# A nanobody against the helices and adjoining loop of a phage protein

The nanobody covers a helical face of its target, a phage protein, together with an adjoining loop. CDR3 lies across the helices, while CDR2 and nearby CDR1 and framework residues cover the loop. Every structure and outcome here comes from a structure prediction model, and binding has not been measured.

Target sequence: MNIMQFKSLLKSMYEETKQNDPIVANVYIEIGWAVNRLLDNNELSPFDDYDRVEEKIMNEINWKKTHIKEC

Starting nanobody: EVQLVESGGGVVQPGGSLRLSCAASGFAVSDVNLFWYRQAAGIERELIASILKNGNIDYVDSVKGRFTISRDNSENTMYLQMNSLRAEDTGLYYCAAMDTSYPRSQYPKYIYWGQGTLVTVSS

In silico complex, binder last:
Amino acid sequence: MNIMQFKSLLKSMYEETKQNDPIVANVYIEIGWAVNRLLDNNELSPFDDYDRVEEKIMNEINWKKTHIKEC
Amino acid sequence: EVQLVESGGGVVQPGGSLRLSCAASGFAVSDVNLFWYRQAAGIERELIASILKNGNIDYVDSVKGRFTISRDNSENTMYLQMNSLRAEDTGLYYCAAMDTSYPRSQYPKYIYWGQGTLVTVSS
């Protein structure tokens, strides 16, 4: 799937979780903004294959800042 | 209020040309990422061209060399020049815009869609 299909999937996951699991929904928000930052920096294309750039997207994300519910 | 209105679709012969327009209102086309999608009957919408606010342009391989995306900030309009049209290019063509503006506490702004313009390539 390309980056725009991945963003559509993220939106669906956010909508499914926003009321019942707000910590997980916030993770989807942070992933969405990480993708936007990489697009703005020319580090992603909308046509990139998600499987080839997954590590780049995950490196852009700070997981510790989004893990509030367990603490 | 955000609106996108496509126009310029029609019926053309194989090898023909069309120029699609996407007139925007409620925002400046220079401030957003812009996209063309197409949808054939019974198939999921396909991203075919992008022009990002930073000026970066890209295409799906099947249209490279035949289609050209552009924007005109003074007319607040995006264009898709389609040359060497083939039967497989038949479909409903949509423009889309993604606002990447802040704030971060919300899911990034939703892609806005036009209603589509029909392109039919038939002999």

Residues are numbered sequentially along each chain, not by an antibody scheme. Each trial edits the best design so far, the incumbent, and is compared with it.

## The edge of the target loop and the Trp33 surface

Trial 1 makes the edit Asn56Arg in CDR2, where the asparagine only grazes target Asn42. The edit is computed to be favorable and is carried forward. Arg56 hydrogen bonds to target Asn42 and the Leu44 backbone and rests against Ser45, while binder Asn54 gives up its own bond to Asn42. Arginine's reach and multiple donors probably suit this polar loop.

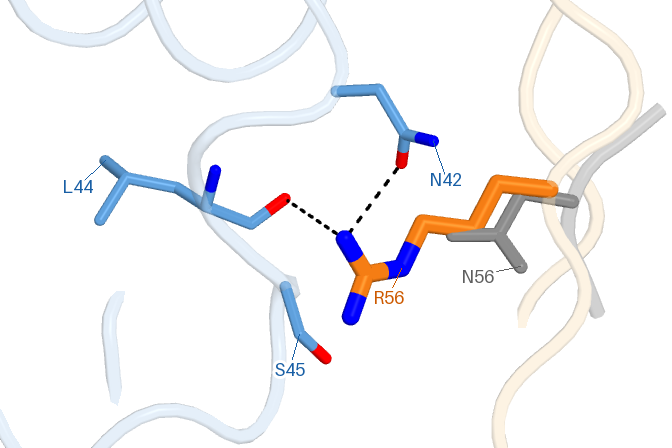
Asn56Arg, with the old side chain in gray, the new one in orange, and target Asn42, Leu44 and Ser45 in blue. These views use one predicted model apiece and draw its polar contacts as dashes; some don't hold up in repeat predictions, and the text doesn't count them.

In trial 2, Tyr102Gly removes a CDR3 ring that lies against target Trp33. The variant scores far above the incumbent and replaces it. Glycine hardly reaches Trp33, but binder Thr100 now contacts target Asp40 and hydrogen bonds to it. Less bulk, or greater backbone freedom, may let CDR3 settle more comfortably against the helix.

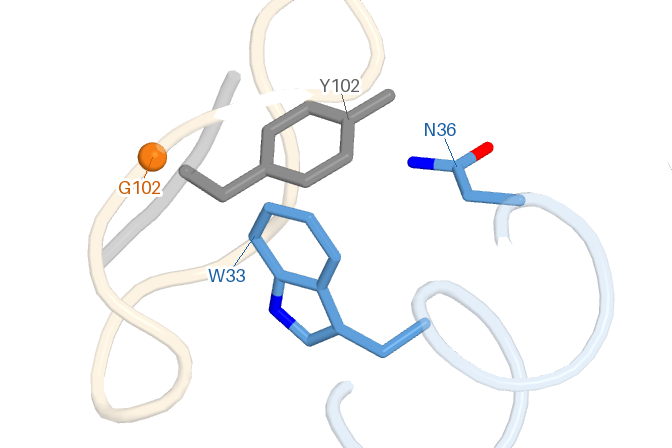
Tyr102Gly beside target Trp33 and Asn36.

Trial 3, Arg56Asn, restores the starting residue where arginine now bonds to target Asn42 and leans on Ser45. The calculation strongly disfavors it. Asn56 touches Asn42 without a hydrogen bond, and binder Thr100 loses its packing against target Asp40. Binder Asn54 recovers its bond to Asn42, apparently a poor substitute for the arginine's contacts.

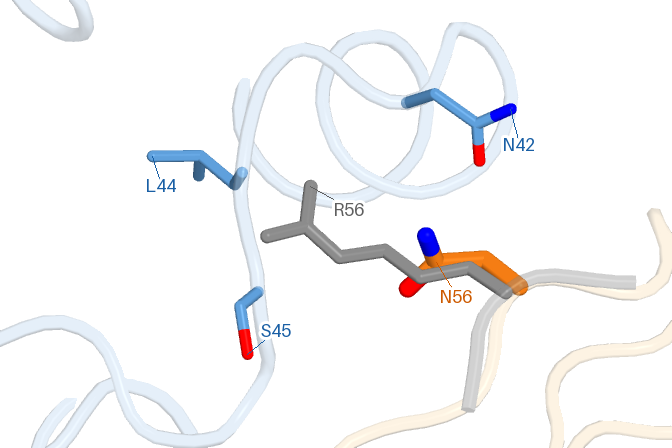
Arg56Asn with target Asn42, Leu44 and Ser45.

Trial 4 puts a branched hydrocarbon at the same Asn42 and Ser45 contact with Arg56Ile. This scores far below the incumbent. Isoleucine meets target Asn42 but cannot hydrogen bond through its side chain, a likely part of the cost. Binder Thr100 and Tyr107 also lose packing against target Asp40 and Tyr28, respectively.

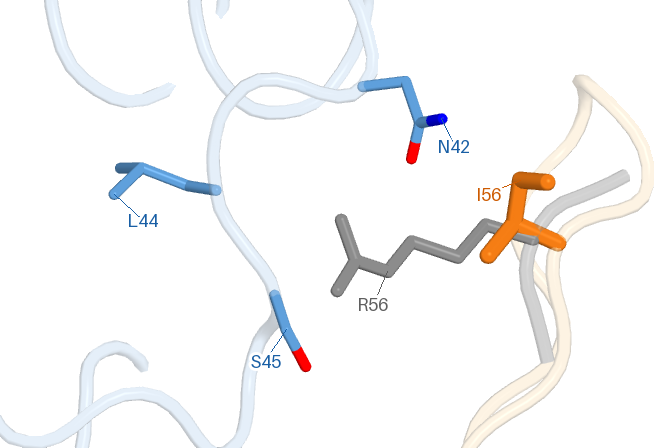
Arg56Ile with target Asn42, Leu44 and Ser45.

## Along the helix that carries Asp40

Trial 5 is Asn33Tyr in CDR1, at a residue in faint contact with target Leu39 and Asp40. It is computed to be unfavorable. The tyrosine lies against Leu39 and hydrogen bonds to both backbones and the Asp40 side chain. However, binder Asn54 loses its bonds to those backbones, and binder Ser50 leaves target Pro46. The new contacts seem to displace more useful ones.

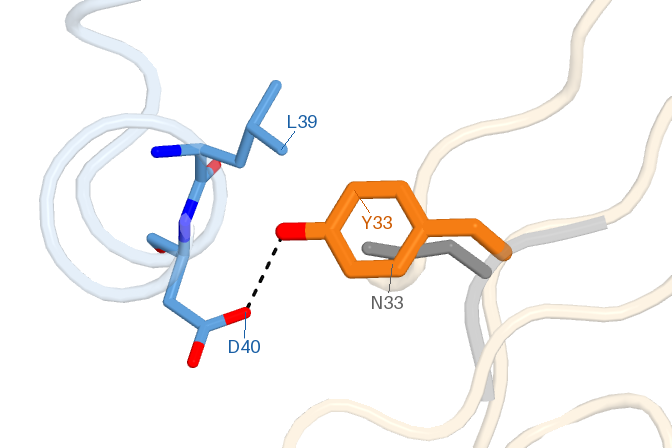
Asn33Tyr next to target Leu39 and Asp40.

Gln106Arg, in trial 6, changes a CDR3 residue whose backbone hydrogen bonds to target Trp33. The edit is expected to reduce affinity considerably. That bond survives, but binder Lys53 loses its salt bridge to target Asp40, Thr100 loses its hydrogen bond there, and the bonds around target Asn42 rearrange. The damage appears indirect, through this polar network.

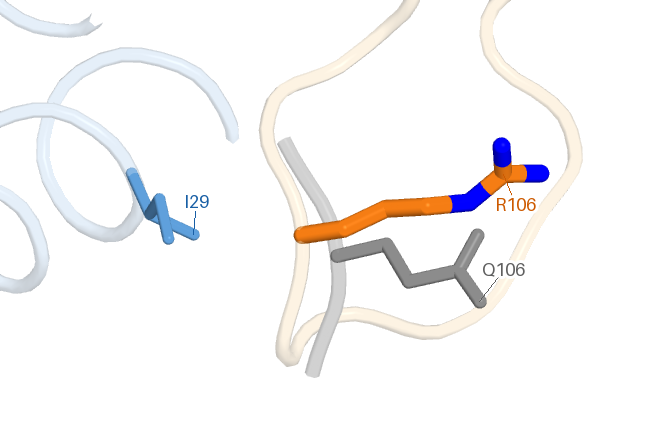
Gln106Arg near target Ile29.

Trial 7, Thr100Leu, replaces a threonine that sits against target Asn36 and Asp40 and hydrogen bonds to the latter. The result is markedly inferior by the score. Leucine keeps only the Asn36 contact, and the salt bridge from binder Lys53 to Asp40 also goes. A small hydroxyl-bearing residue is presumably a better neighbor for this carboxylate than a larger hydrocarbon.

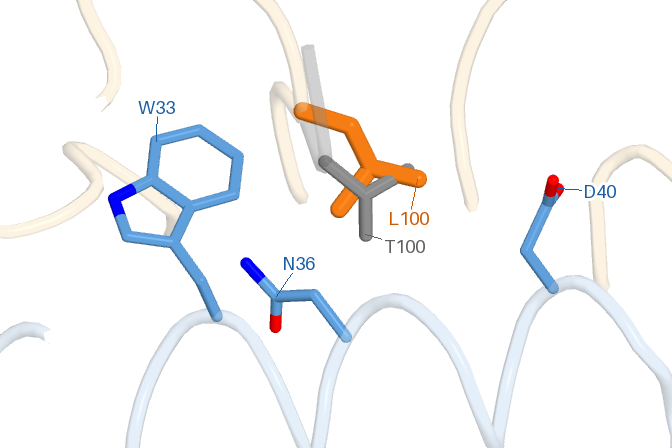
Thr100Leu with target Trp33, Asn36 and Asp40.

## The pocket between the helices

Trial 8 makes Tyr107Trp. The tyrosine nestles among target Leu10, Lys11, Tyr14, Tyr28 and Ile29 and hydrogen bonds to the Lys11 backbone. Tryptophan scores below it. The larger ring touches the same residues but lacks the hydrogen bond, and binder Thr100 eases away from target Asp40. The pocket seems to reward a well-placed hydroxyl as well as aromatic packing.

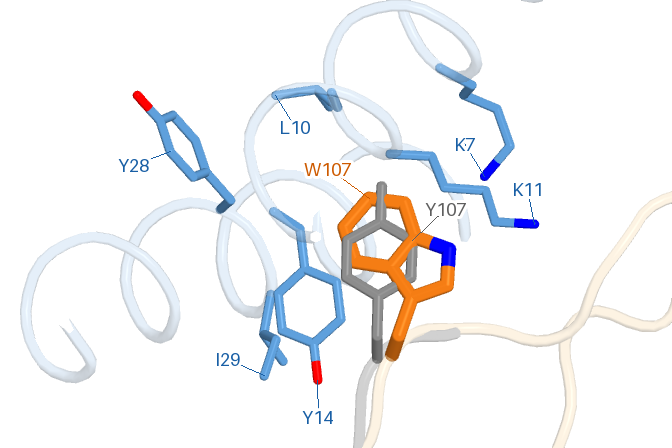
Tyr107Trp among target Lys7, Leu10, Lys11, Tyr14, Tyr28 and Ile29.

## The target loop and the interface margins

In trial 9, Ser50Leu enlarges a CDR2 residue that rests on target Pro46. It is computed to be highly unfavorable. The model cannot place the variant reliably on the target, so there are no new contacts to interpret. One possibility is that leucine does not fit the space against the proline.

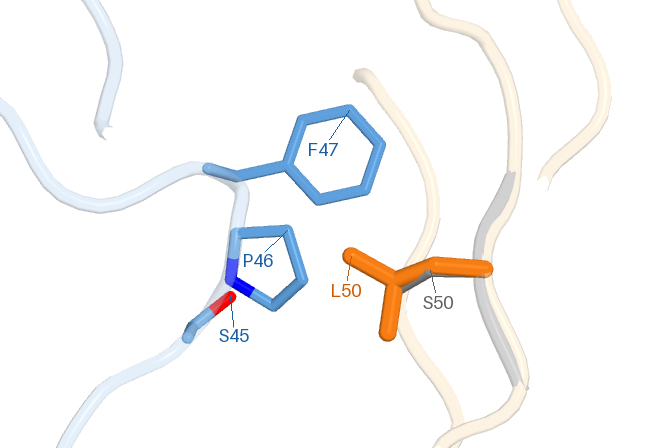
Ser50Leu laid onto the incumbent's pose, with target Ser45, Pro46 and Phe47.

Trial 10, Arg56Leu, exchanges the arginine that engages target Asn42 and Ser45. The variant is inferior by the score. Leucine merely brushes target Asn42 and Leu44, so the missing polar contact is again the likely cause. The contacts do not explain why it costs less than isoleucine.

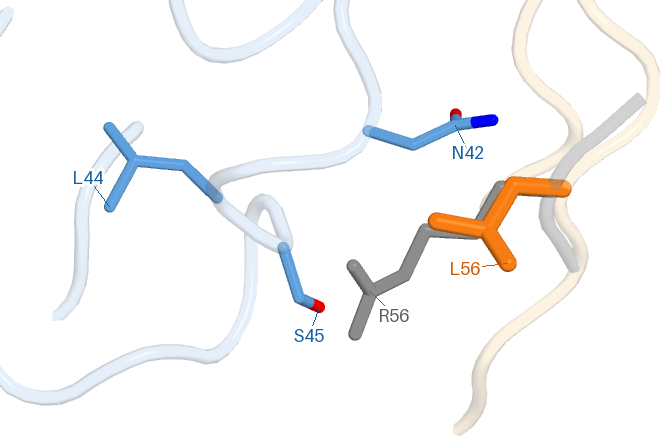
Arg56Leu with target Asn42, Leu44 and Ser45.

Trial 11 introduces Ser101Tyr in CDR3, where serine makes glancing contact with target Trp33. The calculation disfavors this heavily. Tyrosine engages Trp33 no better, and neighboring Thr100 loses its packing against target Asp40. The ring may disturb the set of CDR3, although so small a contact change hardly accounts for the penalty.

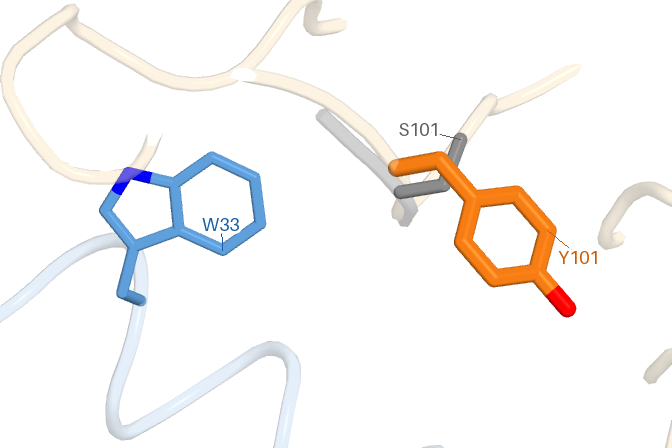
Ser101Tyr beside target Trp33.

Tyr59Arg, in trial 12, alters a CDR2 residue at the fringe of target Phe47. It is expected to reduce affinity. Arginine remains just as peripheral and nothing else changes at the interface, so the contacts offer no explanation.

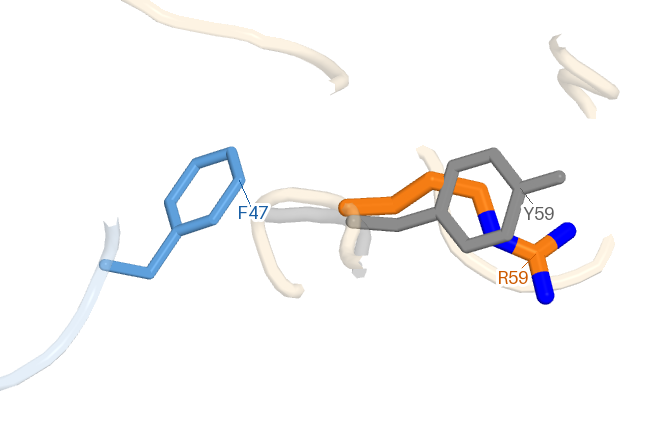
Tyr59Arg beside target Phe47.

Trial 13, Arg56Lys, keeps a positive charge on the residue that bonds to target Asn42 and lies along Ser45. It scores far below the incumbent. Lysine touches Asn42 but makes neither the hydrogen bond nor the Ser45 contact, and binder Thr100 again loosens against target Asp40. Charge alone looks insufficient, and the shape and donors of the guanidinium group probably matter.

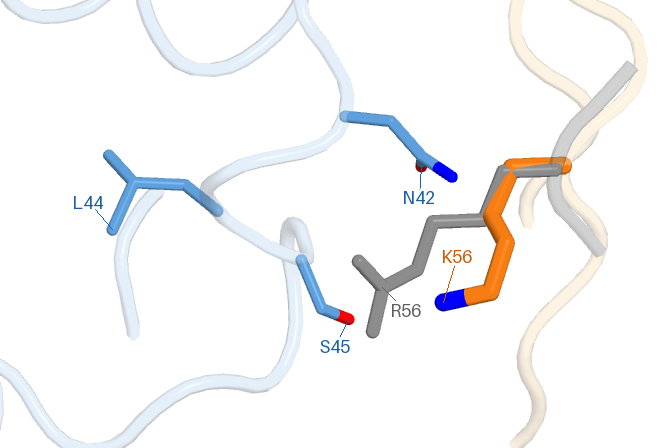
Arg56Lys with target Asn42, Leu44 and Ser45.

In trial 14, Asp58Leu replaces a CDR2 aspartate that hydrogen bonds to target Ser45 and contacts Phe47. A large reduction in affinity is expected. No dependable arrangement of the complex emerges, so any reason is tentative, but a leucine side chain cannot accept the serine's hydrogen bond.

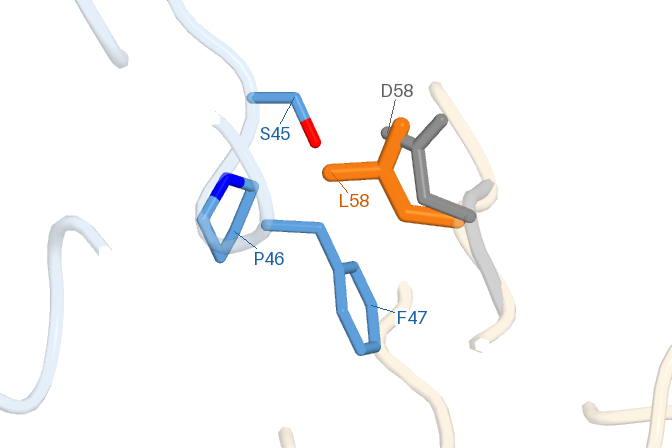
Asp58Leu laid onto the incumbent's pose, with target Ser45, Pro46 and Phe47.

## CDR3 across the helices and around Met4

Trial 15 is Pro108Tyr, at a proline seated on target Gly32 and Trp33. The calculation disfavors it. Tyr108 instead contacts target Lys11, Tyr14 and Ile29, while binder Tyr107 picks up Trp33 and loses Leu10 and its bond to the Lys11 backbone. Binder Gln106 also loses its bond to Trp33. The two tyrosines appear to compete for one pocket, and a new salt bridge from binder Arg104 to target Glu30 does not compensate.

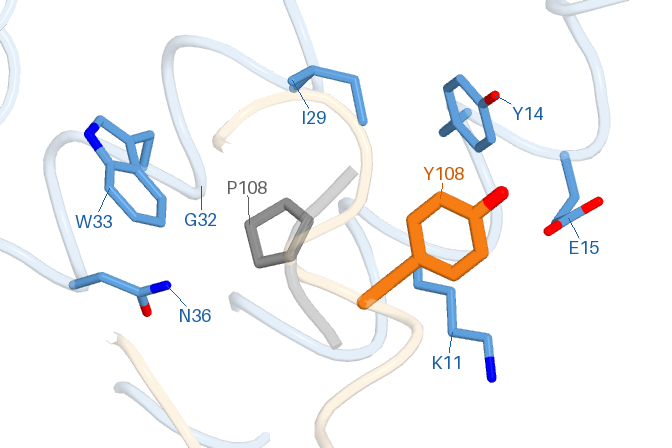
Pro108Tyr with target residues including Lys11, Tyr14, Ile29, Gly32 and Trp33.

Trial 16 makes Ile111Leu, where the incumbent's isoleucine only skims target Met4. The variant is superior by the score and becomes the incumbent. Leucine packs against Met4, and binder Tyr110 gains a hydrogen bond to that residue's backbone. Moving the branch point outward likely gives a closer fit to the methionine.

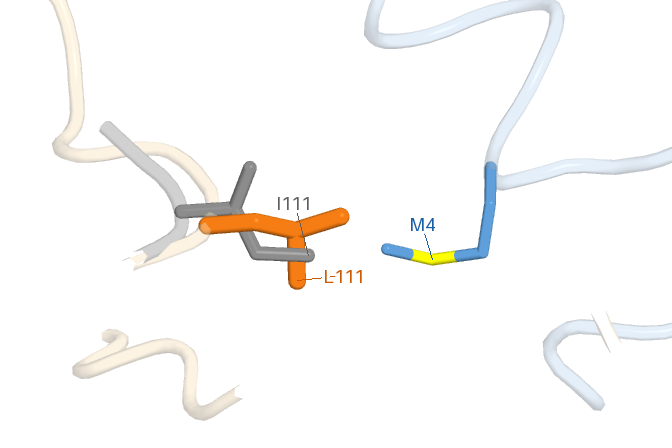
Ile111Leu beside target Met4.

In trial 17, Met98Ile shortens a side chain that spans target Met4 and Lys7. This is computed to be strongly unfavorable. Isoleucine loses Met4 and scarcely reaches Lys7, and the bond from binder Tyr110 to the Met4 backbone disappears. Methionine's length and flexibility probably let it fill a gap that isoleucine cannot.

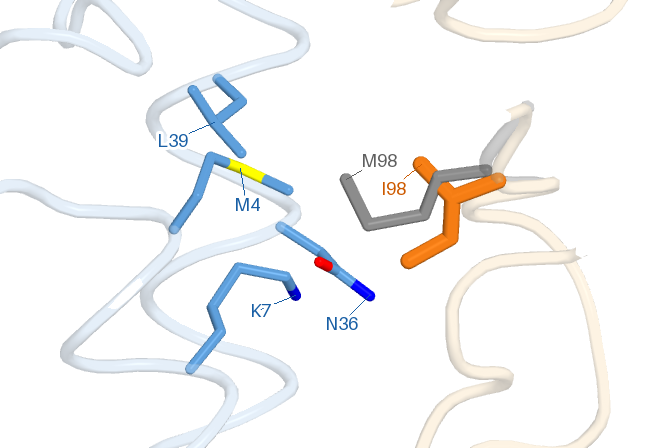
Met98Ile with target Met4, Lys7, Asn36 and Leu39.

Trial 18 applies Tyr107Trp to the Leu111 incumbent, whose tyrosine still fills the pocket and bonds to the target Lys11 backbone. It scores far below that design. Tryptophan adds a contact with target Gly32 but again lacks the hydrogen bond. Binder Tyr110 also loses its bond to target Met4 and its contact with Lys7, which may explain the heavier penalty than in trial 8.

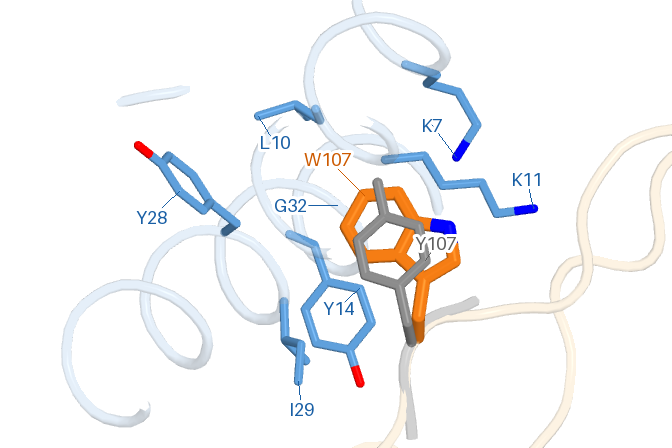
Tyr107Trp among target Lys7, Leu10, Lys11, Tyr14, Tyr28, Ile29 and Gly32.

## The interface as a whole

The best design is Asn56Arg + Tyr102Gly + Ile111Leu, from trial 16. It scores far above the start, and its interface is predicted with confidence.

Final nanobody: EVQLVESGGGVVQPGGSLRLSCAASGFAVSDVNLFWYRQAAGIERELIASILKNGRIDYVDSVKGRFTISRDNSENTMYLQMNSLRAEDTGLYYCAAMDTSGPRSQYPKYLYWGQGTLVTVSS

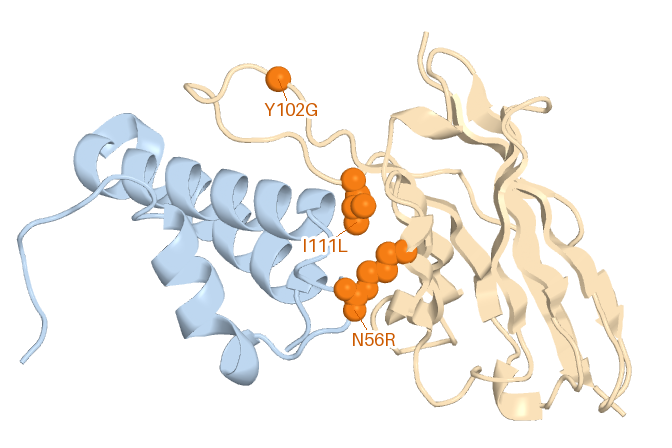
The final complex, with the target in pale blue, the binder in pale orange, and the side chains that differ from the start as orange spheres.

At the target loop, the predictions favor specific polar partners: binder Arg56 for Asn42 and binder Asp58 for Ser45. Asparagine, isoleucine, leucine and even lysine all fall short at position 56. Binder Phe35, Leu47, Leu52 and Val60, untested here, form a hydrophobic bed for target Met4, Pro46 and Phe47, and beside them a small serine is preferred to leucine at position 50.

On the helices, the predictions favor binder Tyr107 in the pocket with its hydrogen bond to the Lys11 backbone, compact Pro108 over target Gly32 and Trp33, and nonpolar Met98 and Leu111 against target Met4. Target Asp40 is best served by the binder's Lys53 charge, Thr100 hydroxyl and Asn54 amide, with glycine preferred to tyrosine nearby at position 102.

They argue against tyrosine at binder positions 33, 101 and 108, tryptophan at 107, arginine at 59 and 106, and hydrocarbons in place of the polar side chains at 56, 58 and 100. On this modelled surface, added contacts tend not to pay when they displace existing hydrogen bonds.